Mutating an antibody Fv against an HTH-like domain protein

The target was the HTH-like domain-containing protein from Thalassospira marina.

Target sequence: MNERDLVNVLNEMYEGAASGEAAVMVHLFGIKYANQIKAADTSPSRLAKLSNVPDSYGVEINKGVNLSKFVSVK

Starting Fv, numbered sequentially along each chain: VH: EVQLQQSGAELVKPGASVKLSCTASGFTLQVFFTHWVKQRPEQGLEWIGRILQPFGMIKYDPKFQGKATITADTSSNTAYLQLSSLTSEDTAVYYCARNSLLAYWGQGTTLTVSS VL: DIVLTQSQKFMSTSVGDRVSVTCKASQNIGNYLAWYQQKPGQSPKALIYSATNRYSGVPDRFTGSGSGTDFTLTISNVQSEDLAEYFCQQSYNYVYTFGGGTKLEIK

Here is the predicted structure of the unmutated complex.
């Protein structure tokens, strides 16, 4: 997956979030796609900047990436 | 050009199973949710569920659990809806749609369940 | 489940008129509402998302309004090609539901 694919998935998960779950879905993106983010020449900060999420959500993506070492998504 | 091309009309007997297909062009199924929607004249539009591969993000309306199975094959860029134990209530047009907000729709597949 | 009620199943209007299609939610759904147009023999077409935002290519005579429980799709300067059924749909939770539809006839 390249940077553009990751931006599209991030937008899908963010825009498809139920009421009150936008940050949760961004965390789940970071958890699920941590390896793909690492393999693509990009970062949580850059993905947030290129997407429809608030730029500050780069922090939320990064939290998900850090959690991926310890958790998996059902 | 974003397109969702659905498989042709099906005429099947009660008790059988059927597998409907939805092939994407102009985009990959890896990056957008694919939804399935059932339409009957008296019941209107009913959302069945959605899928995003490769990580198995699948959700069903509880009314369709056990009836419907949604899968996707990213190598052929095709999503599938399998319906089991068919009855006359399964006679409908079935649509696939793309995006969390159902922005793009396929042309629909007519399924008729008849003795 | 979140029930969306479109109280008018049929509406009749004339070219040039202004018509309003209503949708009422069984609970507060914020702005998590979309509108779709389905012309006879065609698949649905997305018109409005987030209660008020038009998709690209949708004529500006289509206007979404409302929030919470009461939503309206207004068609100004109705055209003959607006002959269709109109559906609302909620995305407030992950199990999407649709309104029953409103068929618009053009005299």
């Amino acid at each position: 997956m390249n940077e553009r694919d990751l931006v599209n998935v991030l937008n899908e998960m963010y825009e498809g979030a139920a009421s009150g779950e936008a940050a949760v879905m961004v965390h789940l993106f970071g958890i699920k796609y941590a390896n793909q983010i690492k393999a693509a020449d990009t970062s949580p900060s850059r993905l947030a900047k290129l997407s429809n999420v608030p730029d500050s959500y780069g922090v939320e993506i990064n939290k998900g990436v850090n959690l991926s070492k310890f958790v998996s998504v059902k | 050009e974003v397109q969702l091309q659905q498989s042709g009309a099906e005429l099947v007997k009660p008790g059988a199973s059927v597998k409907l297909s939805c092939t994407a062009s102009g985009f990959t199924l890896q990056v957008f949710f694919t939804h399935w929607v059932k339409q009957r004249p008296e019941q209107g539009l009913e959302w069945i569920g959605r899928i995003l591969q490769p990580f198995g993000m699948i959700k069903y309306d509880p009314k369709f659990q056990g009836k419907a199975t949604i899968t996707a094959d990213t190598s052929s860029n095709t999503a599938y809806l399998q319906l089991s134990s068919l009855t006359s209530e399964d006679t409908a047009v079935y649509y696939c749609a793309r995006n969390s907000l159902l922005a793009y729709w396929g042309q629909g597949t007519t399924l008729t369940v008849s003795s | 489940d979140i029930v969306l009620t479109q109280s008018q199943k049929f509406m009749s209007t004339s070219v040039g008129d202004r018509v309003s299609v209503t949708c009422k939610a069984s609970q507060n759904i914020g702005n998590y509402l979309a509108w779709y147009q389905q012309k006879p023999g065609q698949s649905p077409k997305a018109l409005i998302y987030s209660a008020t935002n038009r998709y690209s290519g949708v004529p500006d005579r289509f206007t979404g309004s409302g929030s919470g429980t009461d939503f309206t799709l207004t068609i100004s300067n109705v055209q003959s090609e607006d002959l269709a059924e109109y559906f609302c749909q909620q995305s407030y939770n992950y199990v999407y539901t649709f309104g029953g539809g409103t068929k618009l006839e053009i005299k």

All structures and binding outcomes here were computational predictions, not measurements.

The first step, heavy p.Phe33Trp + heavy p.Arg50Asn + light p.Tyr92Asn, gave a large loss in predicted affinity. Heavy Trp33 kept its hold on target Glu12, added a hydrogen bond there and reached target Gly16, which the shortened heavy residue 50 no longer grazed. Light Asn92 lost the tyrosine's packing and backbone hydrogen bond with target Ser19. The whole antibody shifted, and heavy Val31 and Phe32 left target Asn8, so local gains may have cost the wider fit. The starting design remained the current lead.

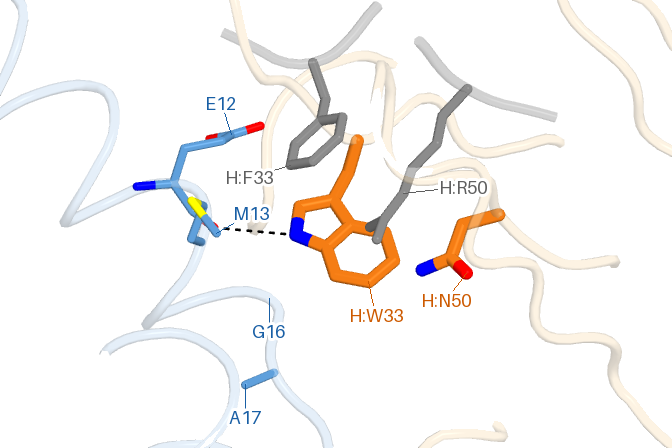
Heavy p.Phe33Trp + heavy p.Arg50Asn near target Glu12 and Gly16, with old side chains gray, new ones orange and target residues blue. Each close-up shows one of several predicted models, with close polar atoms joined by dashes; the discussion ignores those that don't recur across predictions.

Introducing heavy p.Phe33Thr + light p.Asn93Gln + light p.Tyr94Val was predicted to lower binding sharply. Two aromatic rings were removed: heavy Phe33 had rested on target Glu12, and light Tyr94 had covered target Ala17, Ala18 and Glu21. The variant could not be placed reliably, so there were no new contacts to explain the loss.

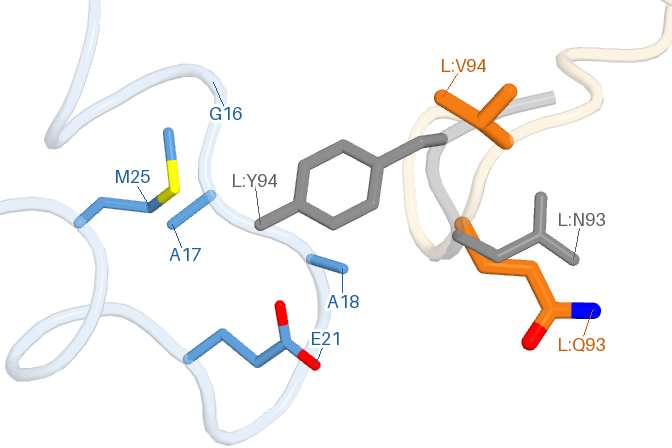
Light p.Tyr94Val + light p.Asn93Gln, laid onto the earlier pose near target Ala17, Ala18 and Glu21.

With heavy p.Phe55Tyr + heavy p.Leu101Tyr + light p.Tyr32Leu, binding was expected to be poorer. Heavy Tyr55 kept a backbone hydrogen bond to target Lys32 but leaned on that residue instead of target Tyr33 and Gln36. Light Leu32 scarcely reached target Ser19, where the ring had packed. These losses apparently outweighed new contacts from heavy Tyr101 to target Glu15 and from heavy Arg50 to target Gly16.

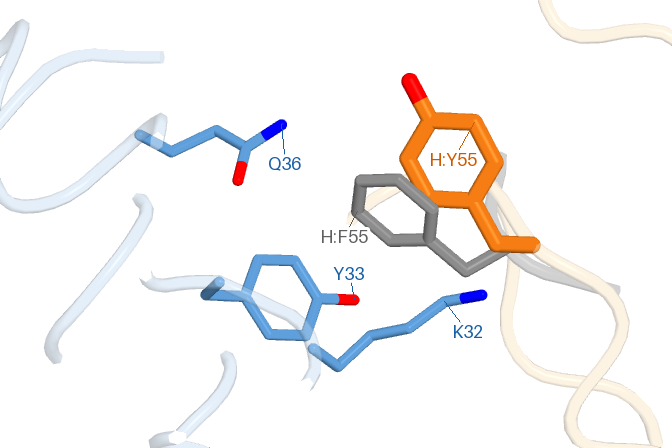
Heavy p.Phe55Tyr beside target Lys32, Tyr33 and Gln36.

There was reason to expect that heavy p.Phe32Tyr + heavy p.Leu101Arg made binding stronger. In CDR-H1, Tyr32 preserved the ring's packing on target Asn8 and Glu12 and added a hydrogen bond to that asparagine. In CDR-H3, Arg101 formed a salt bridge with target Glu15, which leucine had only brushed. Each mutation offered a polar target side chain a complementary partner, and either could have supplied the gain. Both were carried into the current lead.

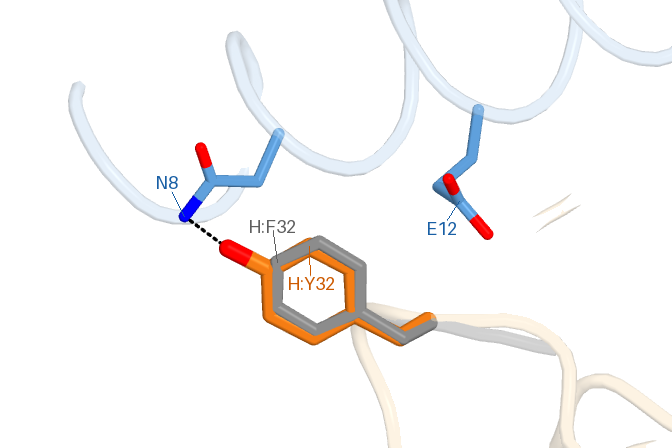
Heavy p.Phe32Tyr beside target Asn8 and Glu12.

When heavy p.Tyr32Arg + heavy p.Leu52Ile + heavy p.Phe55Tyr was made, predicted binding was severely compromised. This step removed the ring lying on target Asn8 and Glu12 and altered two CDR-H2 residues near target Tyr33. No dependable model of the complex emerged, leaving the cause unresolved.

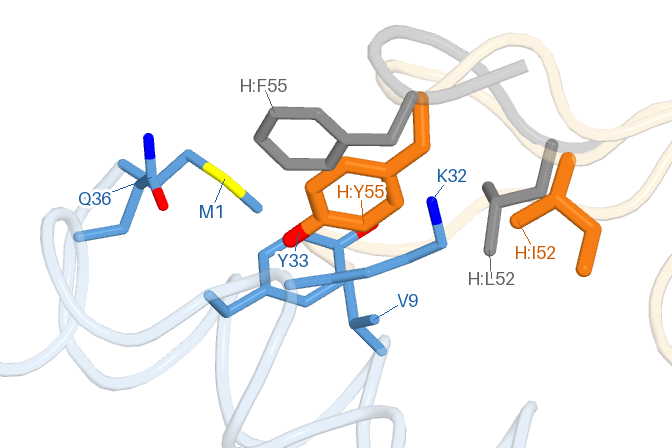
Heavy p.Phe55Tyr + heavy p.Leu52Ile, laid onto the earlier pose near target Val9, Lys32 and Tyr33.

For heavy p.Val31His + light p.Ser91Glu, the computed change in binding was a large decrease. Heavy His31 gained a hydrogen bond to target Asp5 but gave up valine's packing on target Asn8. Light Glu91 found no steady partner, whereas serine had skimmed target Ala17 and Ala18. Heavy Phe55 and Met57 also lost contacts, suggesting that the added bulk or charge disturbed how the antibody sat.

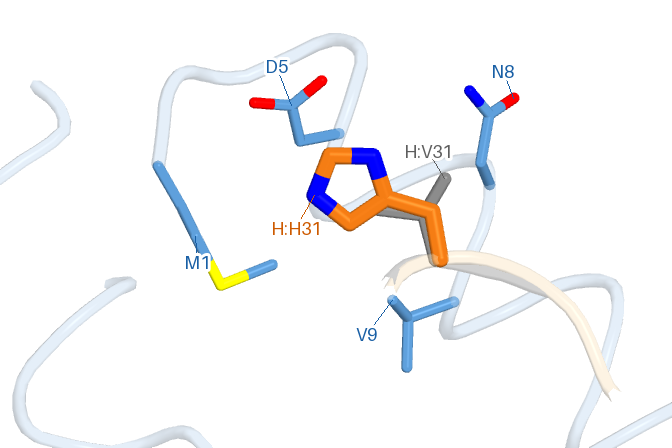
Heavy p.Val31His beside target Asp5, Asn8 and Val9.

The variant heavy p.Phe55Met + light p.Tyr94Gly showed a gain in predicted affinity. Heavy Met55 retained the backbone hydrogen bond to target Lys32 and the packing on target Tyr33, but no longer packed against target Lys32 or Gln36. Light Gly94 surrendered the tyrosine's hydrogen bonds to target Ala18 and Glu21 and nearly all its packing. The contacts did not explain the improvement, although more flexible residues might have eased strain. The pair joined the current lead.

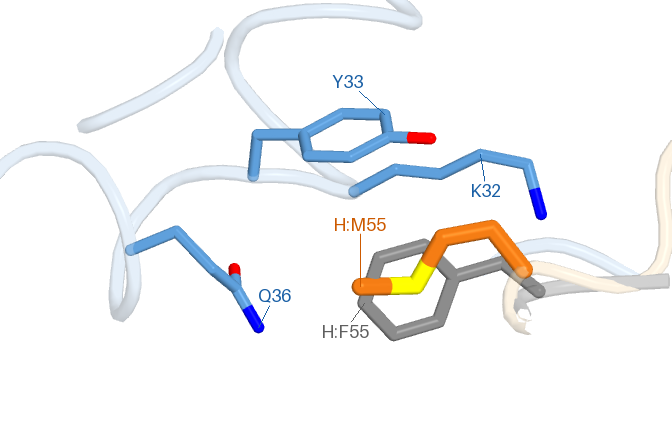
Heavy p.Phe55Met beside target Lys32, Tyr33 and Gln36.

Introducing heavy p.Gln30Leu + heavy p.Ser100Ala + light p.Tyr96Trp greatly lowered modelled binding. Heavy Ala100 lacked serine's hydrogen bond to the backbone of target Glu12, and heavy Asn99 lost its bond to the same glutamate. Heavy residue 30 stayed marginal, while light Trp96 lost a faint contact with target Gly16. Either the thinner bonding or a poor fit of the larger tryptophan could have contributed.

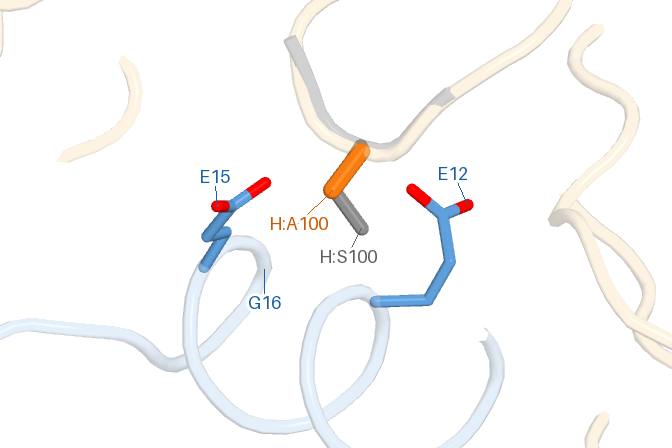
Heavy p.Ser100Ala beside target Glu12, Glu15 and Gly16.

With heavy p.Leu52Phe + heavy p.Arg101Ser, binding was predicted to be poorer. Heavy Phe52 settled against target Val9, Glu12 and Met13, much more contact than leucine had made, while heavy Met55 rearranged and heavy Met57 lost packing. Heavy Ser101, short and neutral, no longer engaged target Glu15. The missing salt bridge was a plausible cost, though it could not be separated from the reshuffling in CDR-H2.

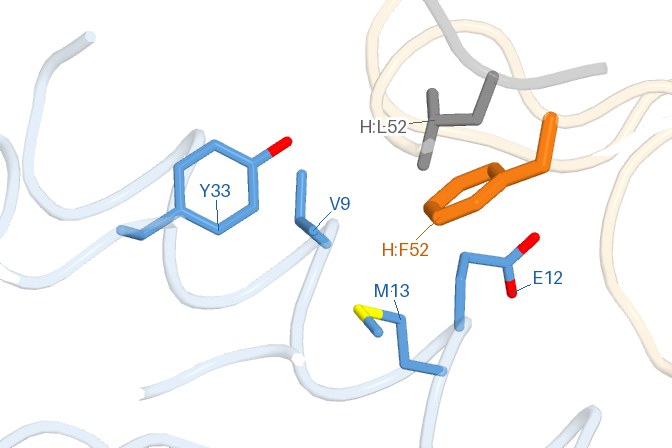
Heavy p.Leu52Phe among target Val9, Glu12, Met13 and Tyr33.

There was reason to expect that heavy p.Leu52Ile + light p.Tyr92Lys made binding much weaker. Little changed locally: light Lys92 held target Ser19 as tyrosine had, and heavy residue 52 remained at the margin. Elsewhere, heavy Tyr32 let go of target Asn8, and heavy Asn99 lost its hydrogen bond to target Glu12. The damage therefore seemed indirect, perhaps passed along through altered loop shapes.

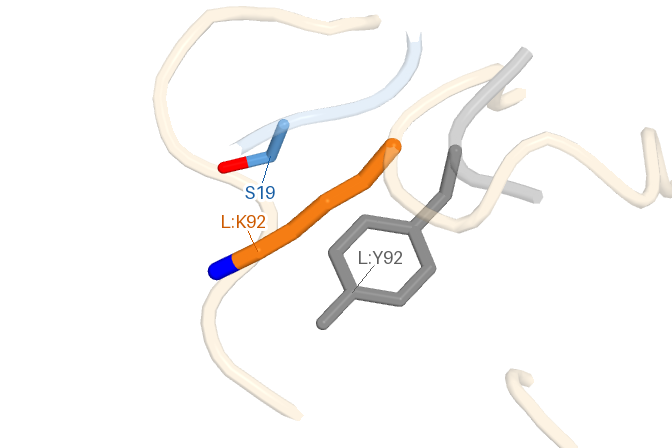
Light p.Tyr92Lys beside target Ser19.

When heavy p.Pro54Ala + heavy p.Asn99Gly + heavy p.Ser100Ala was made, predicted binding improved. Unlike proline, heavy Ala54 engaged the target, packing on its Val9 and making a backbone hydrogen bond to its Tyr33. Heavy Leu52 reached target Met13 and heavy Met55 reached target Val9, although some other CDR-H2 contacts with target Lys32 and Tyr33 disappeared. In CDR-H3, both side-chain hydrogen bonds to target Glu12 were lost, but the backbone bond from heavy residue 100 survived. Replacing proline frees a backbone NH and loosens a loop, which may have let CDR-H2 settle onto hydrophobic surface. No mutation was isolated, and all three entered the current lead.

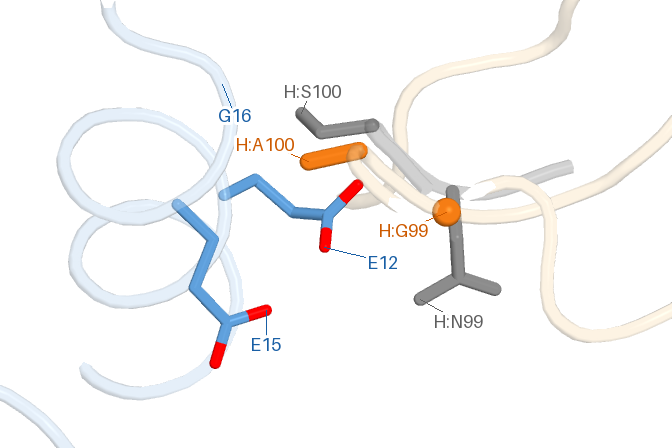
Heavy p.Ser100Ala + heavy p.Asn99Gly beside target Glu12, Glu15 and Gly16.

For heavy p.Leu52Asp + heavy p.Gly99Ala + light p.Asn93Gln, the computed change in binding was a steep decrease. The variant had no trustworthy bound arrangement, so any explanation was tentative. Heavy Leu52 had lain against target Met13, and a carboxylate would probably be costly to bury on such a nonpolar surface.

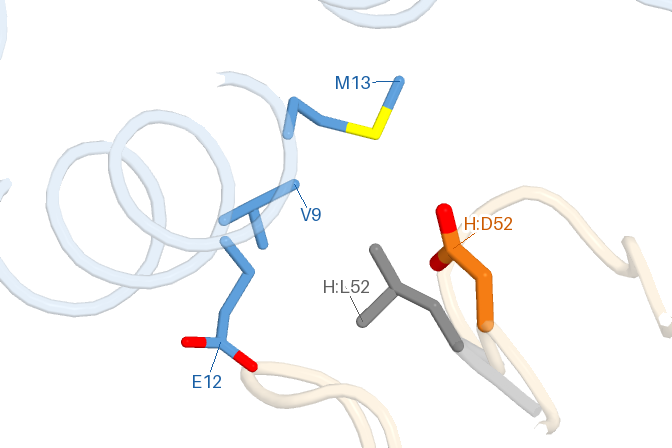
Heavy p.Leu52Asp, laid onto the earlier pose near target Val9, Glu12 and Met13.

The variant heavy p.Val31Ile + heavy p.Phe33Tyr + heavy p.Arg101His showed essentially no change in predicted affinity. Heavy Ile31 still covered target Asp5, Asn8 and Val9, though not Met1, and heavy Tyr33 held target Glu12 as before. Heavy His101 replaced the salt bridge to target Glu15 with a hydrogen bond, suggesting that another polar partner could serve there. The current lead was unchanged.

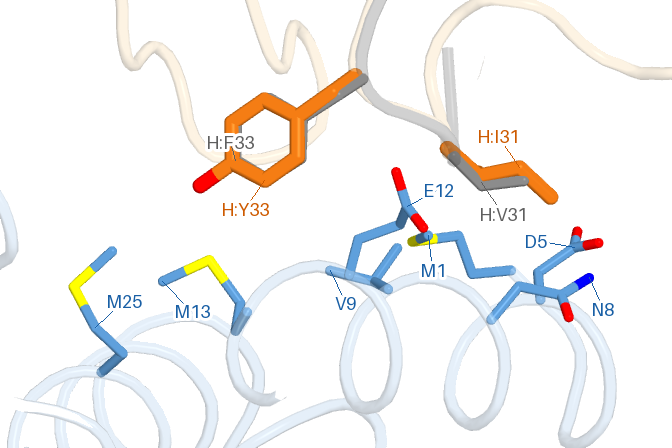
Heavy p.Val31Ile + heavy p.Phe33Tyr beside target Asp5, Asn8, Val9 and Glu12.

Introducing heavy p.Val31Thr + light p.Tyr32Arg + light p.Thr52Ser left modelled binding about the same. Heavy Thr31 kept packing on target Asp5 and Val9 but lost target Met1 and Asn8. Light Arg32 stayed against target Ser19 and added a hydrogen bond to the backbone of target Ala17, while light residue 52 made no lasting contact in either form. Small gains and losses may have cancelled, and the mutations were not kept.

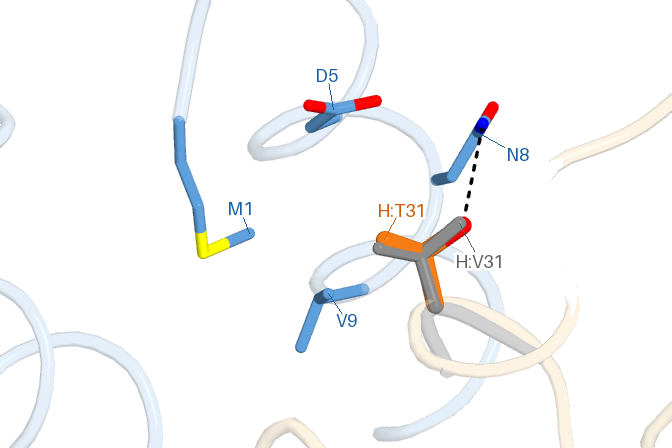
Heavy p.Val31Thr beside target Met1, Asp5, Asn8 and Val9.

With heavy p.Phe33Tyr + light p.Gly94Glu, binding was expected to be comparable to that of the current lead. Heavy Tyr33 again reproduced the contacts with target Glu12. Light Glu94 put a negative charge near target Glu21, and the heavy chain lost some packing on target Met1 and Met13. The contacts did not show why this cost so little, and neither mutation was adopted.

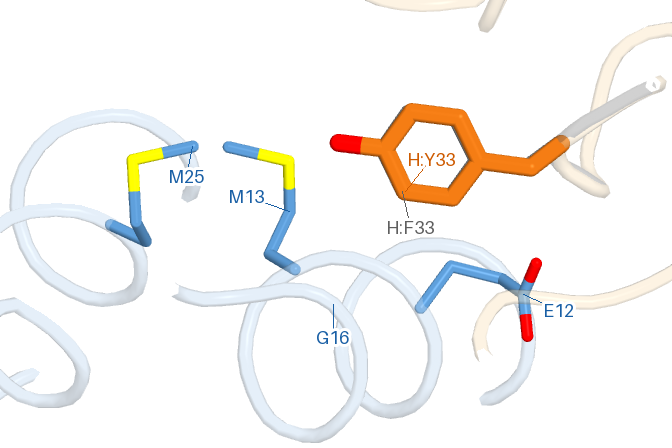
Heavy p.Phe33Tyr among target Glu12, Met13, Gly16 and Met25.

There was reason to expect that heavy p.Phe33Ile + heavy p.Ala100Met made binding weaker. Heavy Ile33 maintained both kinds of contact with target Glu12. Heavy Met100 still lay against target Glu15 but lost the backbone hydrogen bond to target Glu12 that serine and alanine had both made. The longer side chain may have displaced the backbone, although losing the ring at heavy position 33 could also have mattered.

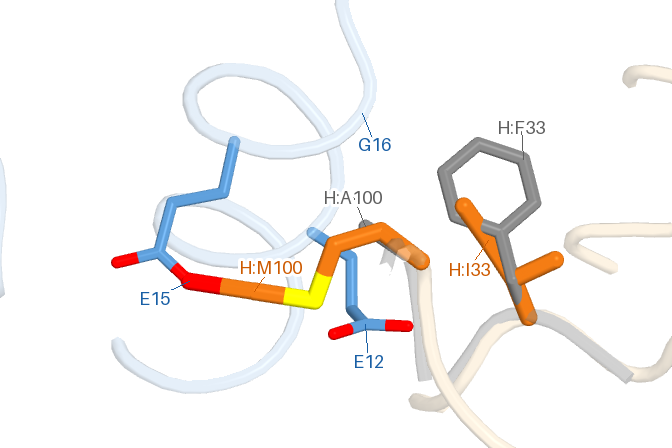
Heavy p.Ala100Met + heavy p.Phe33Ile beside target Glu12, Glu15 and Gly16.

When heavy p.Val31Thr + heavy p.Phe33Tyr was made, predicted binding was practically untouched. Heavy Thr31, similar to valine in shape, traded packing on target Met1 and Asn8 for a hydrogen bond to the latter. Heavy Tyr33 preserved the hold on target Glu12. These conservative swaps appeared to be tolerated but did not displace the current lead.

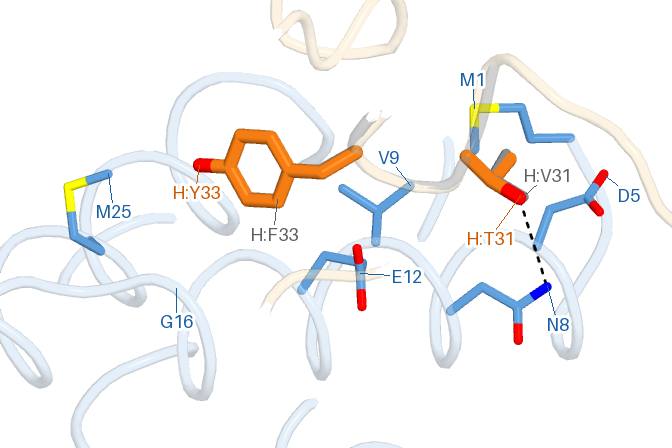
Heavy p.Val31Thr + heavy p.Phe33Tyr near target Asp5, Asn8, Val9 and Glu12.

The best design overall carried heavy p.Phe32Tyr + heavy p.Pro54Ala + heavy p.Phe55Met + heavy p.Asn99Gly + heavy p.Ser100Ala + heavy p.Leu101Arg + light p.Tyr94Gly. Its interface was modelled with confidence, and it was predicted to bind far better than the starting design.

Final sequence: VH: EVQLQQSGAELVKPGASVKLSCTASGFTLQVYFTHWVKQRPEQGLEWIGRILQAMGMIKYDPKFQGKATITADTSSNTAYLQLSSLTSEDTAVYYCARGARLAYWGQGTTLTVSS VL: DIVLTQSQKFMSTSVGDRVSVTCKASQNIGNYLAWYQQKPGQSPKALIYSATNRYSGVPDRFTGSGSGTDFTLTISNVQSEDLAEYFCQQSYNGVYTFGGGTKLEIK

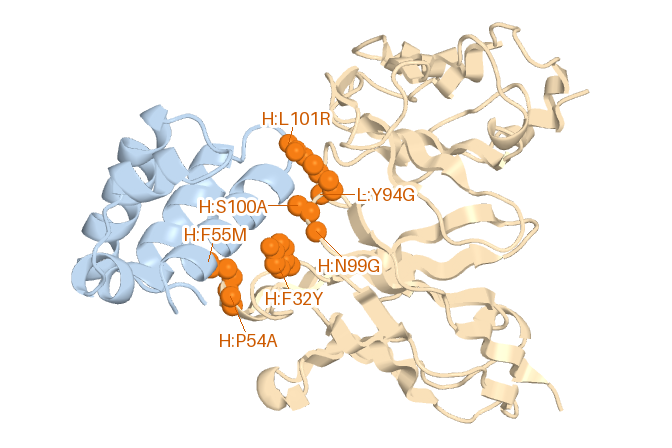
The whole final complex, with the target pale blue, the binder pale orange and side chains that differ from the start as orange spheres.

The predictions favored an interface carried mainly by the heavy chain. Along the target's helical stretch from Asp5 to Glu15, they favored valine, isoleucine or threonine at heavy position 31, a tyrosine at heavy 32 to bond with target Asn8, and phenylalanine or tyrosine at heavy 33. Target Glu12 was held by the backbones of heavy residues 33 and 100, with small side chains at heavy 99 and 100 in the best design. Target Glu15 suited arginine at heavy 101, with histidine apparently tolerated.

For the target's hydrophobic patch of Val9, Met13, Met25, Leu28, Phe29 and Tyr33, the predictions favored a pliable, nonpolar CDR-H2 built from Leu52, Ala54, Met55 and Met57. Nearby, heavy Arg50 bonded to the backbone of target Gly16 and light Tyr32 and Tyr92 held target Ser19, while light position 94 needed no large side chain. The predictions argued against replacing heavy Leu52, adding bulk at heavy 100, leaving target Glu15 unpartnered or loosening the hold on target Asn8 and Ser19, although each of these cautions came from mutations made in combination.